Antibody substitutions against a cytochrome c domain-containing protein

The target is a cytochrome c domain-containing protein from Acidobacteriota, possibly a single domain of it: MSTALTRLAAALAPLALAGALAAQGPSLDFEFFKTRVQPILLLKRPGHARCYVCHSTGTTFRIERLSAGATSWNDEQSRRNFDSVKRLVVPGDPLASRLLTHPLTPEAGGDPFHSGGKHWDSQSNPEWQTLADWVRGKKAAAK

The starting antibody Fv, numbered sequentially along each chain, is: VH: EVQLLESGGGLVQPGGSLRLSCAASGFTVYSSLMSWVRQAPGKGLEWVSAIKPYSDDTYYADSVKGRFTISRDNSKNTLYLQMNSLRAEDTAVYYCAKINTTYYYFEFWGQGTLVTVSS VL: DIQMTQSPSSLSASVGDRVTITCRASQSISRRLNWYQQKPGKAPKLLIYAANRLQSGVPSRFSGSGSGTDFTLTISSLQPEDFATYYCQQNLIAPLTFGQGTKVEIK

Computed backbone of the complex, before any changes:
């Protein structure tokens, strides 16, 4: 019949949880990654190698090789790609994310330290914006 | 409040080595584009090195390539510059700096630490 | 590498004077040009970024102009606290390079 001690404990817990949650960025959506991001990694652009060509055989950042005869990754491969590509991303912050700044030309606001692999000359490019949307936490459309 | 505090400067003989430290507070070094900039006594500013956020990608001015190594310790929130094979022309005040990643300017600077390379 | 050349190397001026400092890049850098102020014994301080954008907290008597290869920092009415050395810096591509500096001295 002592309700005073329970009131004190309950009052402190909500404040601590609220503070911790305010520090988190958005979560990255796997279905959006699989359906919207991965096709961009395979896309051939005029005058440029696909992201897949350079990063499927490298040593520091790698994406999965496609299975023989396949045109896309299966779910297990896609999960491994998701885990790898996340390392290039600051969730919620496209312009702090190497995924987004590495392939922009310097004139488009790209990273002055990146050598090679400049695919996009504008942040208005639809492919770049799709990657940026994913980084901002955009989710796959419900069907 | 953002603060950058360099240490480890001093007098060293040519061919010697020093390690500079930059203790950061008010932000996370691992998530930041960090850099060293130096200034010889009475001279202008010279960019030395940078390390990219979330990676081991490092960049160096030609004058220091192969002799200097930028690194960080995320558990201590500290940036380092290992300087080997020091020469008289490396004598300078060394500044630790954070580069803004939207417009790529040197946003925050430490107070600097003096390195003197002399016999 | 992109070389940055400032002019003049030094100048003497009085409080209230209009001061103009120029910076030339060895190739086009678009608007990727920053200006810094440095007082003796202190670290540099950003004044202007992206050629003409005033940093927060910087007095409006400072302004920047230019694009391509030719850039100007202007102090419309020099104040006692403006006696310092000024540096331009390009951020188009590494290595990031600074001009050699312009020292503004009291006349």
């Amino acid at each position: 019949m002592s309700t005073a001690l329970t009131r004190l404990a309950a009052a402190l817990a909500p404040l601590a949880l609220a503070g911790a949650l305010a520090a988190q960025g958005p979560s990255l959506d796997f279905e959006f990654f699989k359906t919207r991001v991965q096709p961009i990694l395979l896309l051939k652009r005029p005058g440029h190698a696909r992201c897949y060509v350079c990063h499927s055989t490298g040593t520091t950042f790698r994406i999965e090789r496609l299975s023989a005869g396949a045109t896309s990754w299966n779910d297990e491969q896609s999960r491994r790609n998701f885990d790898s590509v996340k390392r290039l991303v600051v969730p919620g912050d496209p312009l702090a994310s190497r995924l987004l700044t590495h392939p922009l030309t310097p004139e488009a606001g790209g990273d002055p330290f990146h050598s090679g692999g400049k695919h996009w000359d504008s942040q208005s490019n639809p492919e770049w914006q799709t990657l940026a949307d994913w980084v901002r936490g955009k989710k796959a459309a419900a069907k | 409040e953002v603060q950058l505090l360099e240490s480890g400067g001093g007098l060293v003989q040519p061919g010697g080595s020093l390690r500079l430290s930059c203790a950061a507070s008010g932000f996370t070094v691992y998530s930041s584009l960090m850099s060293w900039v130096r200034q010889a006594p009475g001279k202008g500013l010279e960019w030395v090195s940078a390390i990219k956020p979330y990676s081991d990608d490092t960049y160096y001015a030609d004058s220091v390539k192969g002799r200097f190594t930028i690194s960080r310790d995320n558990s201590k929130n500290t940036l380092y510059l290992q300087m080997n094979s020091l020469r008289a022309e490396d004598t300078a005040v060394y500044y630790c700096a954070k580069i803004n990643t939207t417009y790529y300017y040197f946003e925050f600077w430490g107070q600097g630490t003096l390195v003197t390379v002399s016999s | 590498d992109i070389q940055m050349t400032q002019s003049p190397s030094s100048l003497s001026a009085s409080v209230g004077d209009r001061v103009t400092i120029t910076c030339r890049a060895s190739q086009s850098i678009s608007r990727r040009l920053n200006w810094y102020q440095q007082k003796p014994g202190k670290a540099p301080k950003l004044l202007i970024y992206a050629a003409n954008r005033l940093q927060s907290g910087v007095p409006s008597r400072f302004s920047g102009s230019g694009s391509g290869t030719d850039f100007t920092l202007t102090i419309s009415s020099l104040q006692p606290e403006d006696f310092a050395t000024y540096y331009c810096q390009q951020n188009l591509i590494a290595p990031l390079t600074f001009g050699q500096g312009t020292k503004v001295e009291i006349k």

All structures and binding effects here, however plausible, are computed predictions and have not been measured.

1. What does heavy K52T/Y54G/S55Y with light L92F do to predicted affinity? It raises it greatly, and this variant becomes the running best. The starting design has no reliable placement on the target, but now CDR-H2 settles against it. Heavy Y55 rests on target T60, F61, R87 and L88 and hydrogen-bonds to the backbone of S84. Heavy G54 bonds through its backbone to target R87, and heavy T52 bonds to and lies against target R98. In CDR-L3, light F92 covers target P106 and E107. Removing a lysine near an arginine and adding aromatic surface both make chemical sense, though the four substitutions cannot be credited separately.

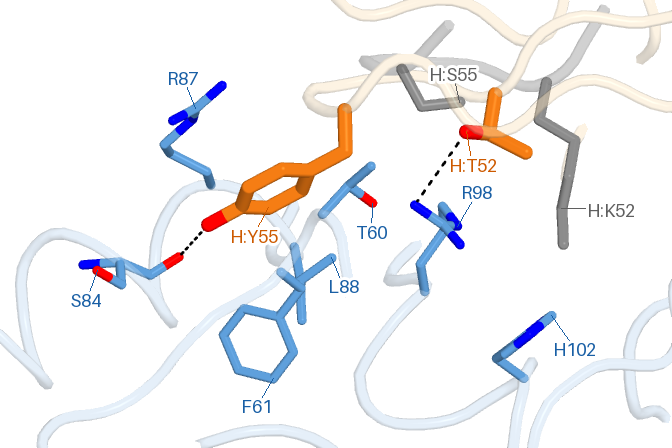
Heavy S55Y and K52T near target T60, F61, R87, L88 and R98, with old side chains gray, new ones orange and target residues blue. Dashes in these pictures mark polar contacts in a single prediction; the text goes by what most predictions agree on, which may be fewer bonds.

2. What happens to modelled binding if we go with heavy Y55D/Y59F/T102V and light N91Q? It weakens. Heavy D55 keeps target L88 and forms a salt bridge with R98, but gives up T60, F61, R87 and S84. Heavy F59 still meets target F113, heavy V102 loses a faint contact with L95, and light Q91 only grazes P112, as before. The pose shifts: light L96 gains target F113, while heavy D57 loses its salt bridge to R98 and heavy Y104 its bond to target T101. One salt bridge thus replaces another, probably leaving the lost ring uncompensated.

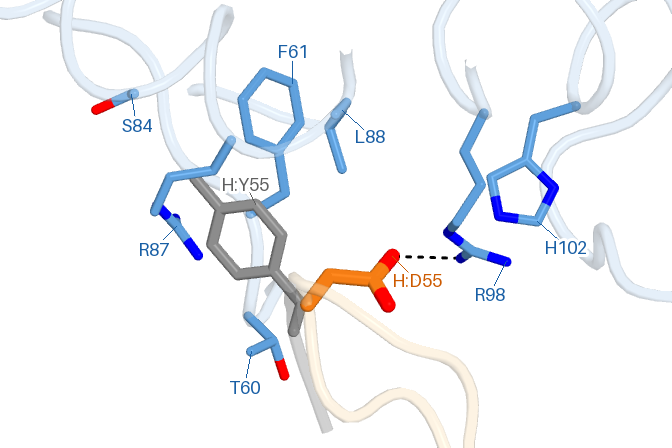
Heavy Y55D with target T60, F61, S84, R87, L88 and R98.

3. Is heavy Y55G with light A94R predicted to improve on the running best? No, it is a large step backward, with no dependable pose. Glycine removes the ring that spanned target T60, F61, R87 and L88. Light A94, in CDR-L3, sat against target F113 and shared a backbone hydrogen bond with P112, a close approach that may leave little room for arginine. Either substitution could be responsible.

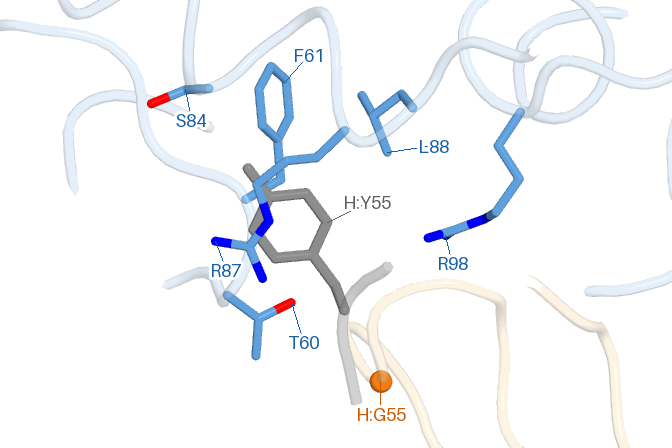
Heavy Y55G, laid onto the earlier pose, near target T60, F61, R87 and L88.

4. How does predicted affinity respond to heavy Y55T/D57N/Y104F with light A94S? It falls sharply, and the model cannot place the antibody with confidence. Threonine lacks the reach of heavy Y55. Heavy D57 bonded to target T60 and paired with R98, and asparagine lacks the charge for that pairing. Heavy F104, in CDR-H3, drops the hydroxyl that bonded to target T101, while light S94 puts a polar group by target F113. The blame cannot be divided among them.

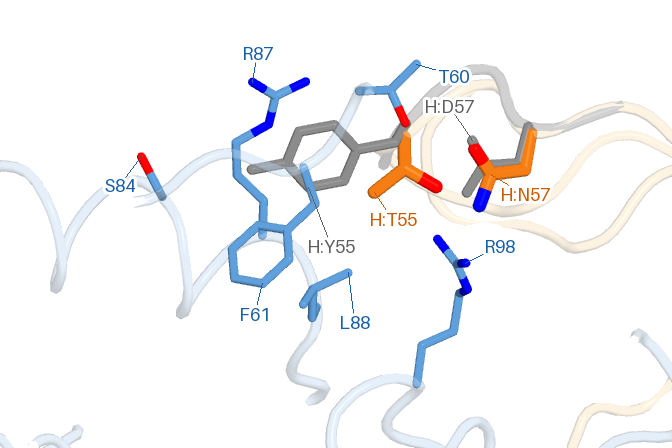
Heavy Y55T and D57N, laid onto the earlier pose, near target T60, F61, L88 and R98.

5. What becomes of predicted binding with heavy Y55Q/T102I? It gets much weaker. Heavy Q55 touches only target R87, with a backbone hydrogen bond, and heavy I102 loses the light touch on target L95. In the shifted pose, heavy D57 leans on target R98 and light S30 on E107, but three contacts go: heavy P53 with R98, heavy G54 with R87 and heavy D57 with T60. A flexible amide seems a poor stand-in for the ring that steadied CDR-H2.

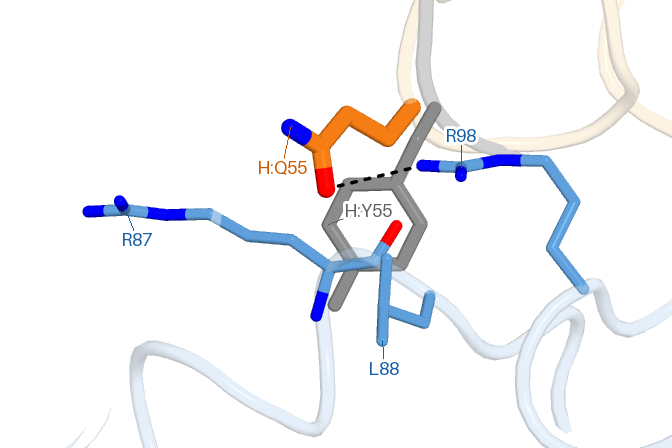
Heavy Y55Q near target R87, L88 and R98, with the old binder laid onto the new pose.

6. Is the heavy A50V, light L96W variant expected to beat the running best? No, it is far worse, and no trustworthy pose emerges. Heavy A50 lay against target F113 and light L96 against P112. Both replacements are larger, so they plausibly crowd the space that receives this target loop.

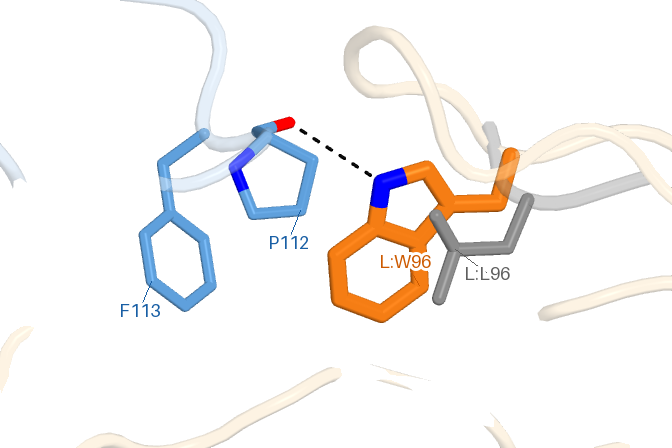
Light L96W beside target P112 and F113.

7. What does heavy Y104F with light S30N do to computed affinity? It reduces it greatly. Heavy F104 loses the hydrogen bond to target T101 but keeps D111 and P112 and adds G110. Light N30, in CDR-L1, skims target E107 just as serine did. The lost bond may contribute, but these small changes do not explain so large a drop.

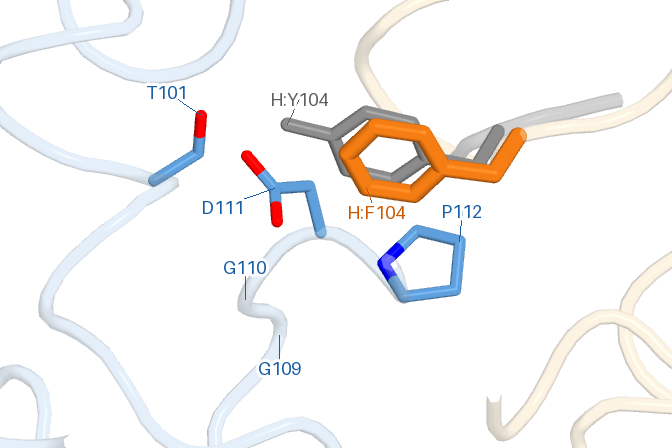
Heavy Y104F with target T101, G110, D111 and P112.

8. What happens to modelled binding with light R32Y/I93S? It weakens badly, leaving the pose uncertain. Light R32, in CDR-L1, donated hydrogen bonds to the backbone of target P106 and G110, whereas light I93 only brushed P112. The arginine is the likelier loss, since tyrosine cannot reproduce its spread of donors toward backbone carbonyls.

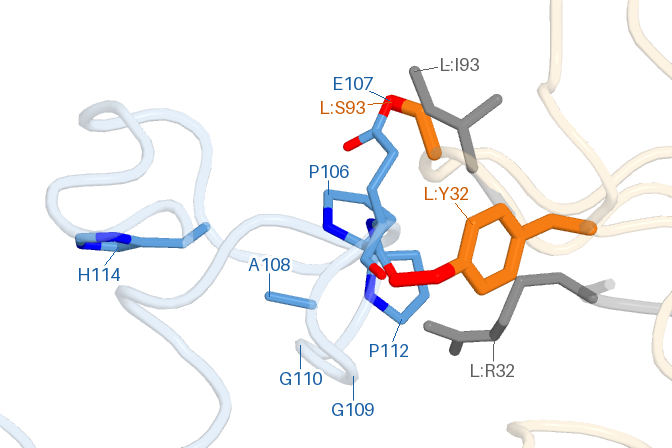
Light R32Y and I93S near target P106, G110, P112 and H114.

9. Is heavy T101I with light R32V a predicted improvement? No, it is a major setback, again without a settled pose. Heavy T101, in CDR-H3, made only glancing contact with target L95, A96 and T101. Valine at light 32 has no side-chain donor for target P106 or G110. Both replacements of R32 accompany a lost pose, suggesting that its bonds matter, although neither is tested alone.

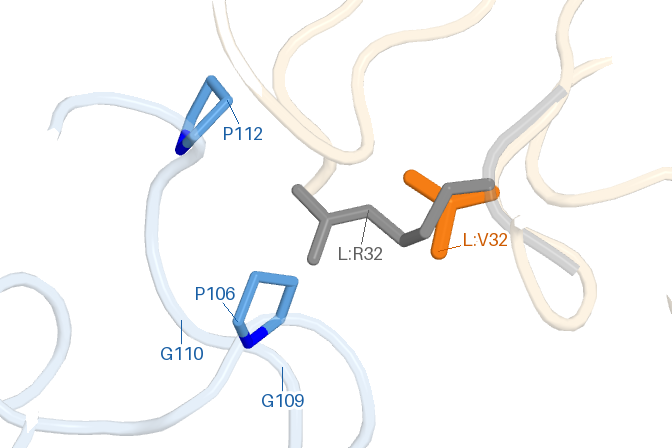
Light R32V, laid onto the earlier pose, near target P106, G109, G110 and P112.

10. Where does heavy Y55W with light I93L take predicted affinity? It lowers it. Heavy W55 keeps target T60, F61 and L88 and reaches R98, but loses R87 and the bond to S84. Heavy G54 also loses its bond to target R87. Light L93 trades a faint contact with target P112 for packing against H114. The larger ring preserves much of the nonpolar contact, so tyrosine's advantage may lie in its hydroxyl and exact fit.

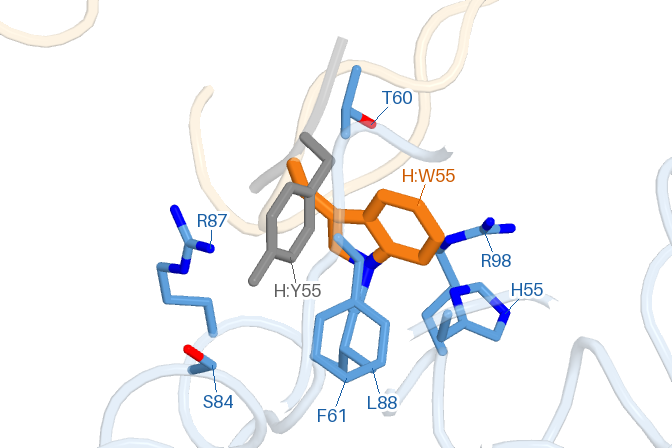
Heavy Y55W with target T60, F61, S84, R87, L88 and R98.

11. What happens to predicted binding if we go with heavy L33I/Y104F? It improves, and this becomes the running best. Heavy I33, in CDR-H1, meets target F113 as leucine did. Heavy F104 exchanges the hydrogen bond to target T101 for packing against it, and covers G110, D111 and P112. Heavy T101 settles onto target A96, although heavy T52 loses its hydrogen bond to R98 and heavy D57 its salt bridge. A snugger nonpolar fit may outweigh those losses. Y104F also appears in the much poorer variants of trials 4 and 7, so its effect cannot be separated from its companions.

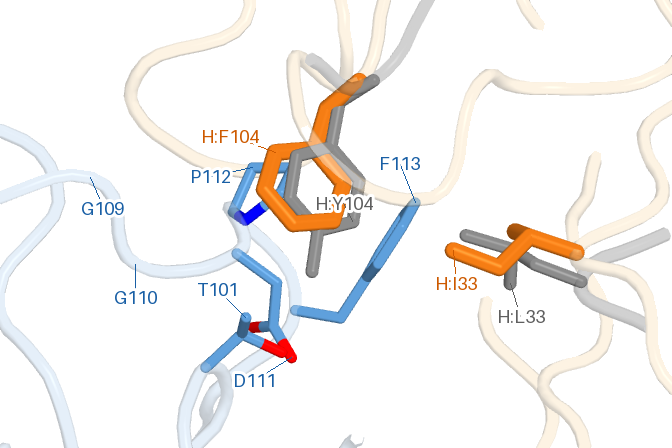
Heavy Y104F and L33I with target T101, G110, D111, P112 and F113.

12. Is heavy I33T/T102L/F104Y with light A94F predicted to surpass the running best? No, it falls far behind, with no credible pose. Two substitutions border target F113: heavy T33 offers less nonpolar surface, and light F94 adds bulk beside the backbone bond to P112. Heavy L102 replaces a threonine that grazed target L95, A96 and G109, and heavy Y104 returns a hydroxyl to the ring by target T101. Disruption around F113 is plausible but unproven.

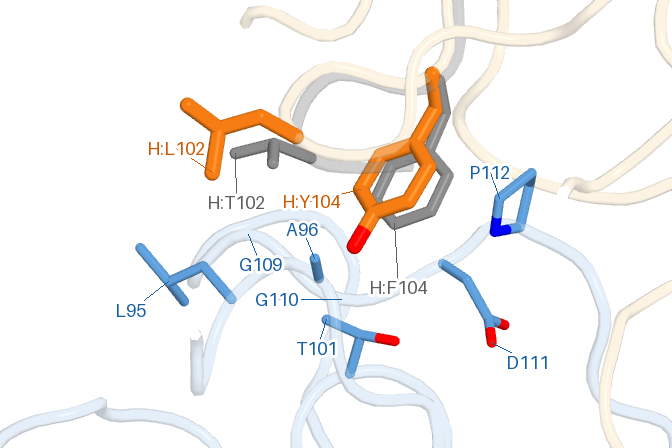
Heavy F104Y and T102L, laid onto the earlier pose, near target L95, A96, T101, D111 and P112.

13. What does heavy T52K with light F92L do to expected affinity? It reduces it steeply. Both restore starting residues. Heavy K52 keeps threonine's contacts with target R98 and F113, and adds a hydrogen bond to H102 and a salt bridge to D111, while heavy I99 gains F113. However, the lysine puts positive charge close to target R98. Light L92 still covers target P106 and E107, with a smaller surface. Repulsion, the lost ring or both may outweigh the added contacts.

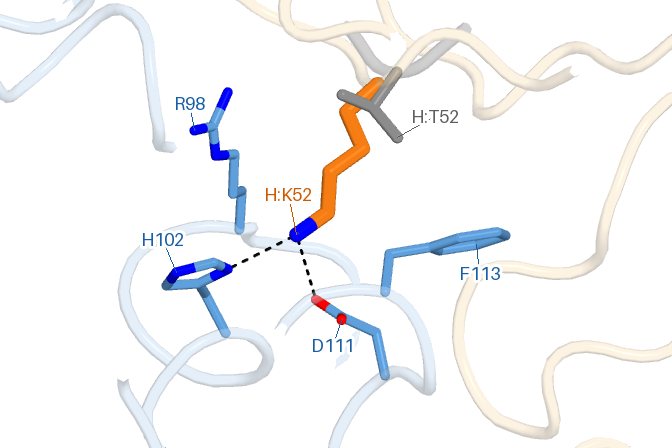
Heavy T52K among target R98, H102, D111 and F113.

14. How does modelled binding fare with heavy P53Y/N100H? It improves, and both substitutions are kept. Heavy P53, in CDR-H2, only rested on target R98. Tyrosine lies against L88 and R98, bonds to the backbone of A96 and R98, and makes a further bond to R98 through its own backbone. Heavy T52 and D57 recover their bonds to target R98, and heavy T102 bonds to the backbone of target L95. Heavy 100, in CDR-H3, has no lasting target contact as either residue, so Y53 is the likelier contributor, though an indirect effect of H100 remains possible.

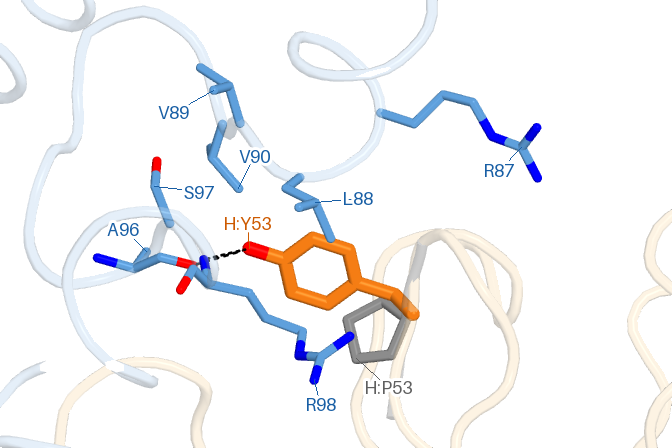
Heavy P53Y with target R87, L88, A96, S97 and R98.

The best design overall comes from trial 14 and carries heavy L33I/K52T/P53Y/Y54G/S55Y/N100H/Y104F and light L92F. It has a confidently modelled interface and is predicted to bind far better than the start: VH: EVQLLESGGGLVQPGGSLRLSCAASGFTVYSSIMSWVRQAPGKGLEWVSAITYGYDDTYYADSVKGRFTISRDNSKNTLYLQMNSLRAEDTAVYYCAKIHTTYFYFEFWGQGTLVTVSS VL: DIQMTQSPSSLSASVGDRVTITCRASQSISRRLNWYQQKPGKAPKLLIYAANRLQSGVPSRFSGSGSGTDFTLTISSLQPEDFATYYCQQNFIAPLTFGQGTKVEIK

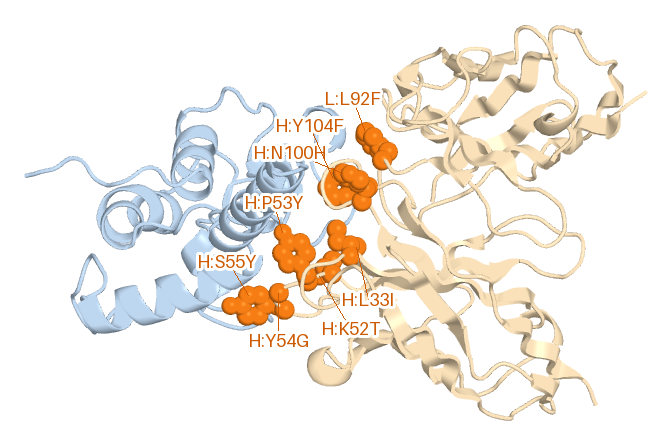
The whole final complex, with the target pale blue, the binder pale orange and side chains that differ from the start as orange spheres.

The predictions favor a binder that holds two neighboring patches. On the first, formed by target T60 and F61 and the helical residues S84, R87, L88 and R98, they favor tyrosines at heavy 53 and 55, which combine broad packing with hydrogen bonds to the target backbone. Glycine at heavy 54 lies between them, while a small neutral threonine at heavy 52 and an acidic aspartate at heavy 57 suit target R98.

On the second patch, running from target P106 to H114, they favor a close nonpolar fit around P112 and F113. Heavy I33, Y59 and F104 and light L96 supply it, with small alanines at heavy 50 and light 94. Light R32 donates hydrogen bonds to the target backbone, and light F92 covers P106 and E107.

The predictions argue against replacing heavy Y55 or light R32, placing a lysine beside target R98, or adding bulk around target P112 and F113. Since every trial combines substitutions, these preferences for individual positions remain inferences.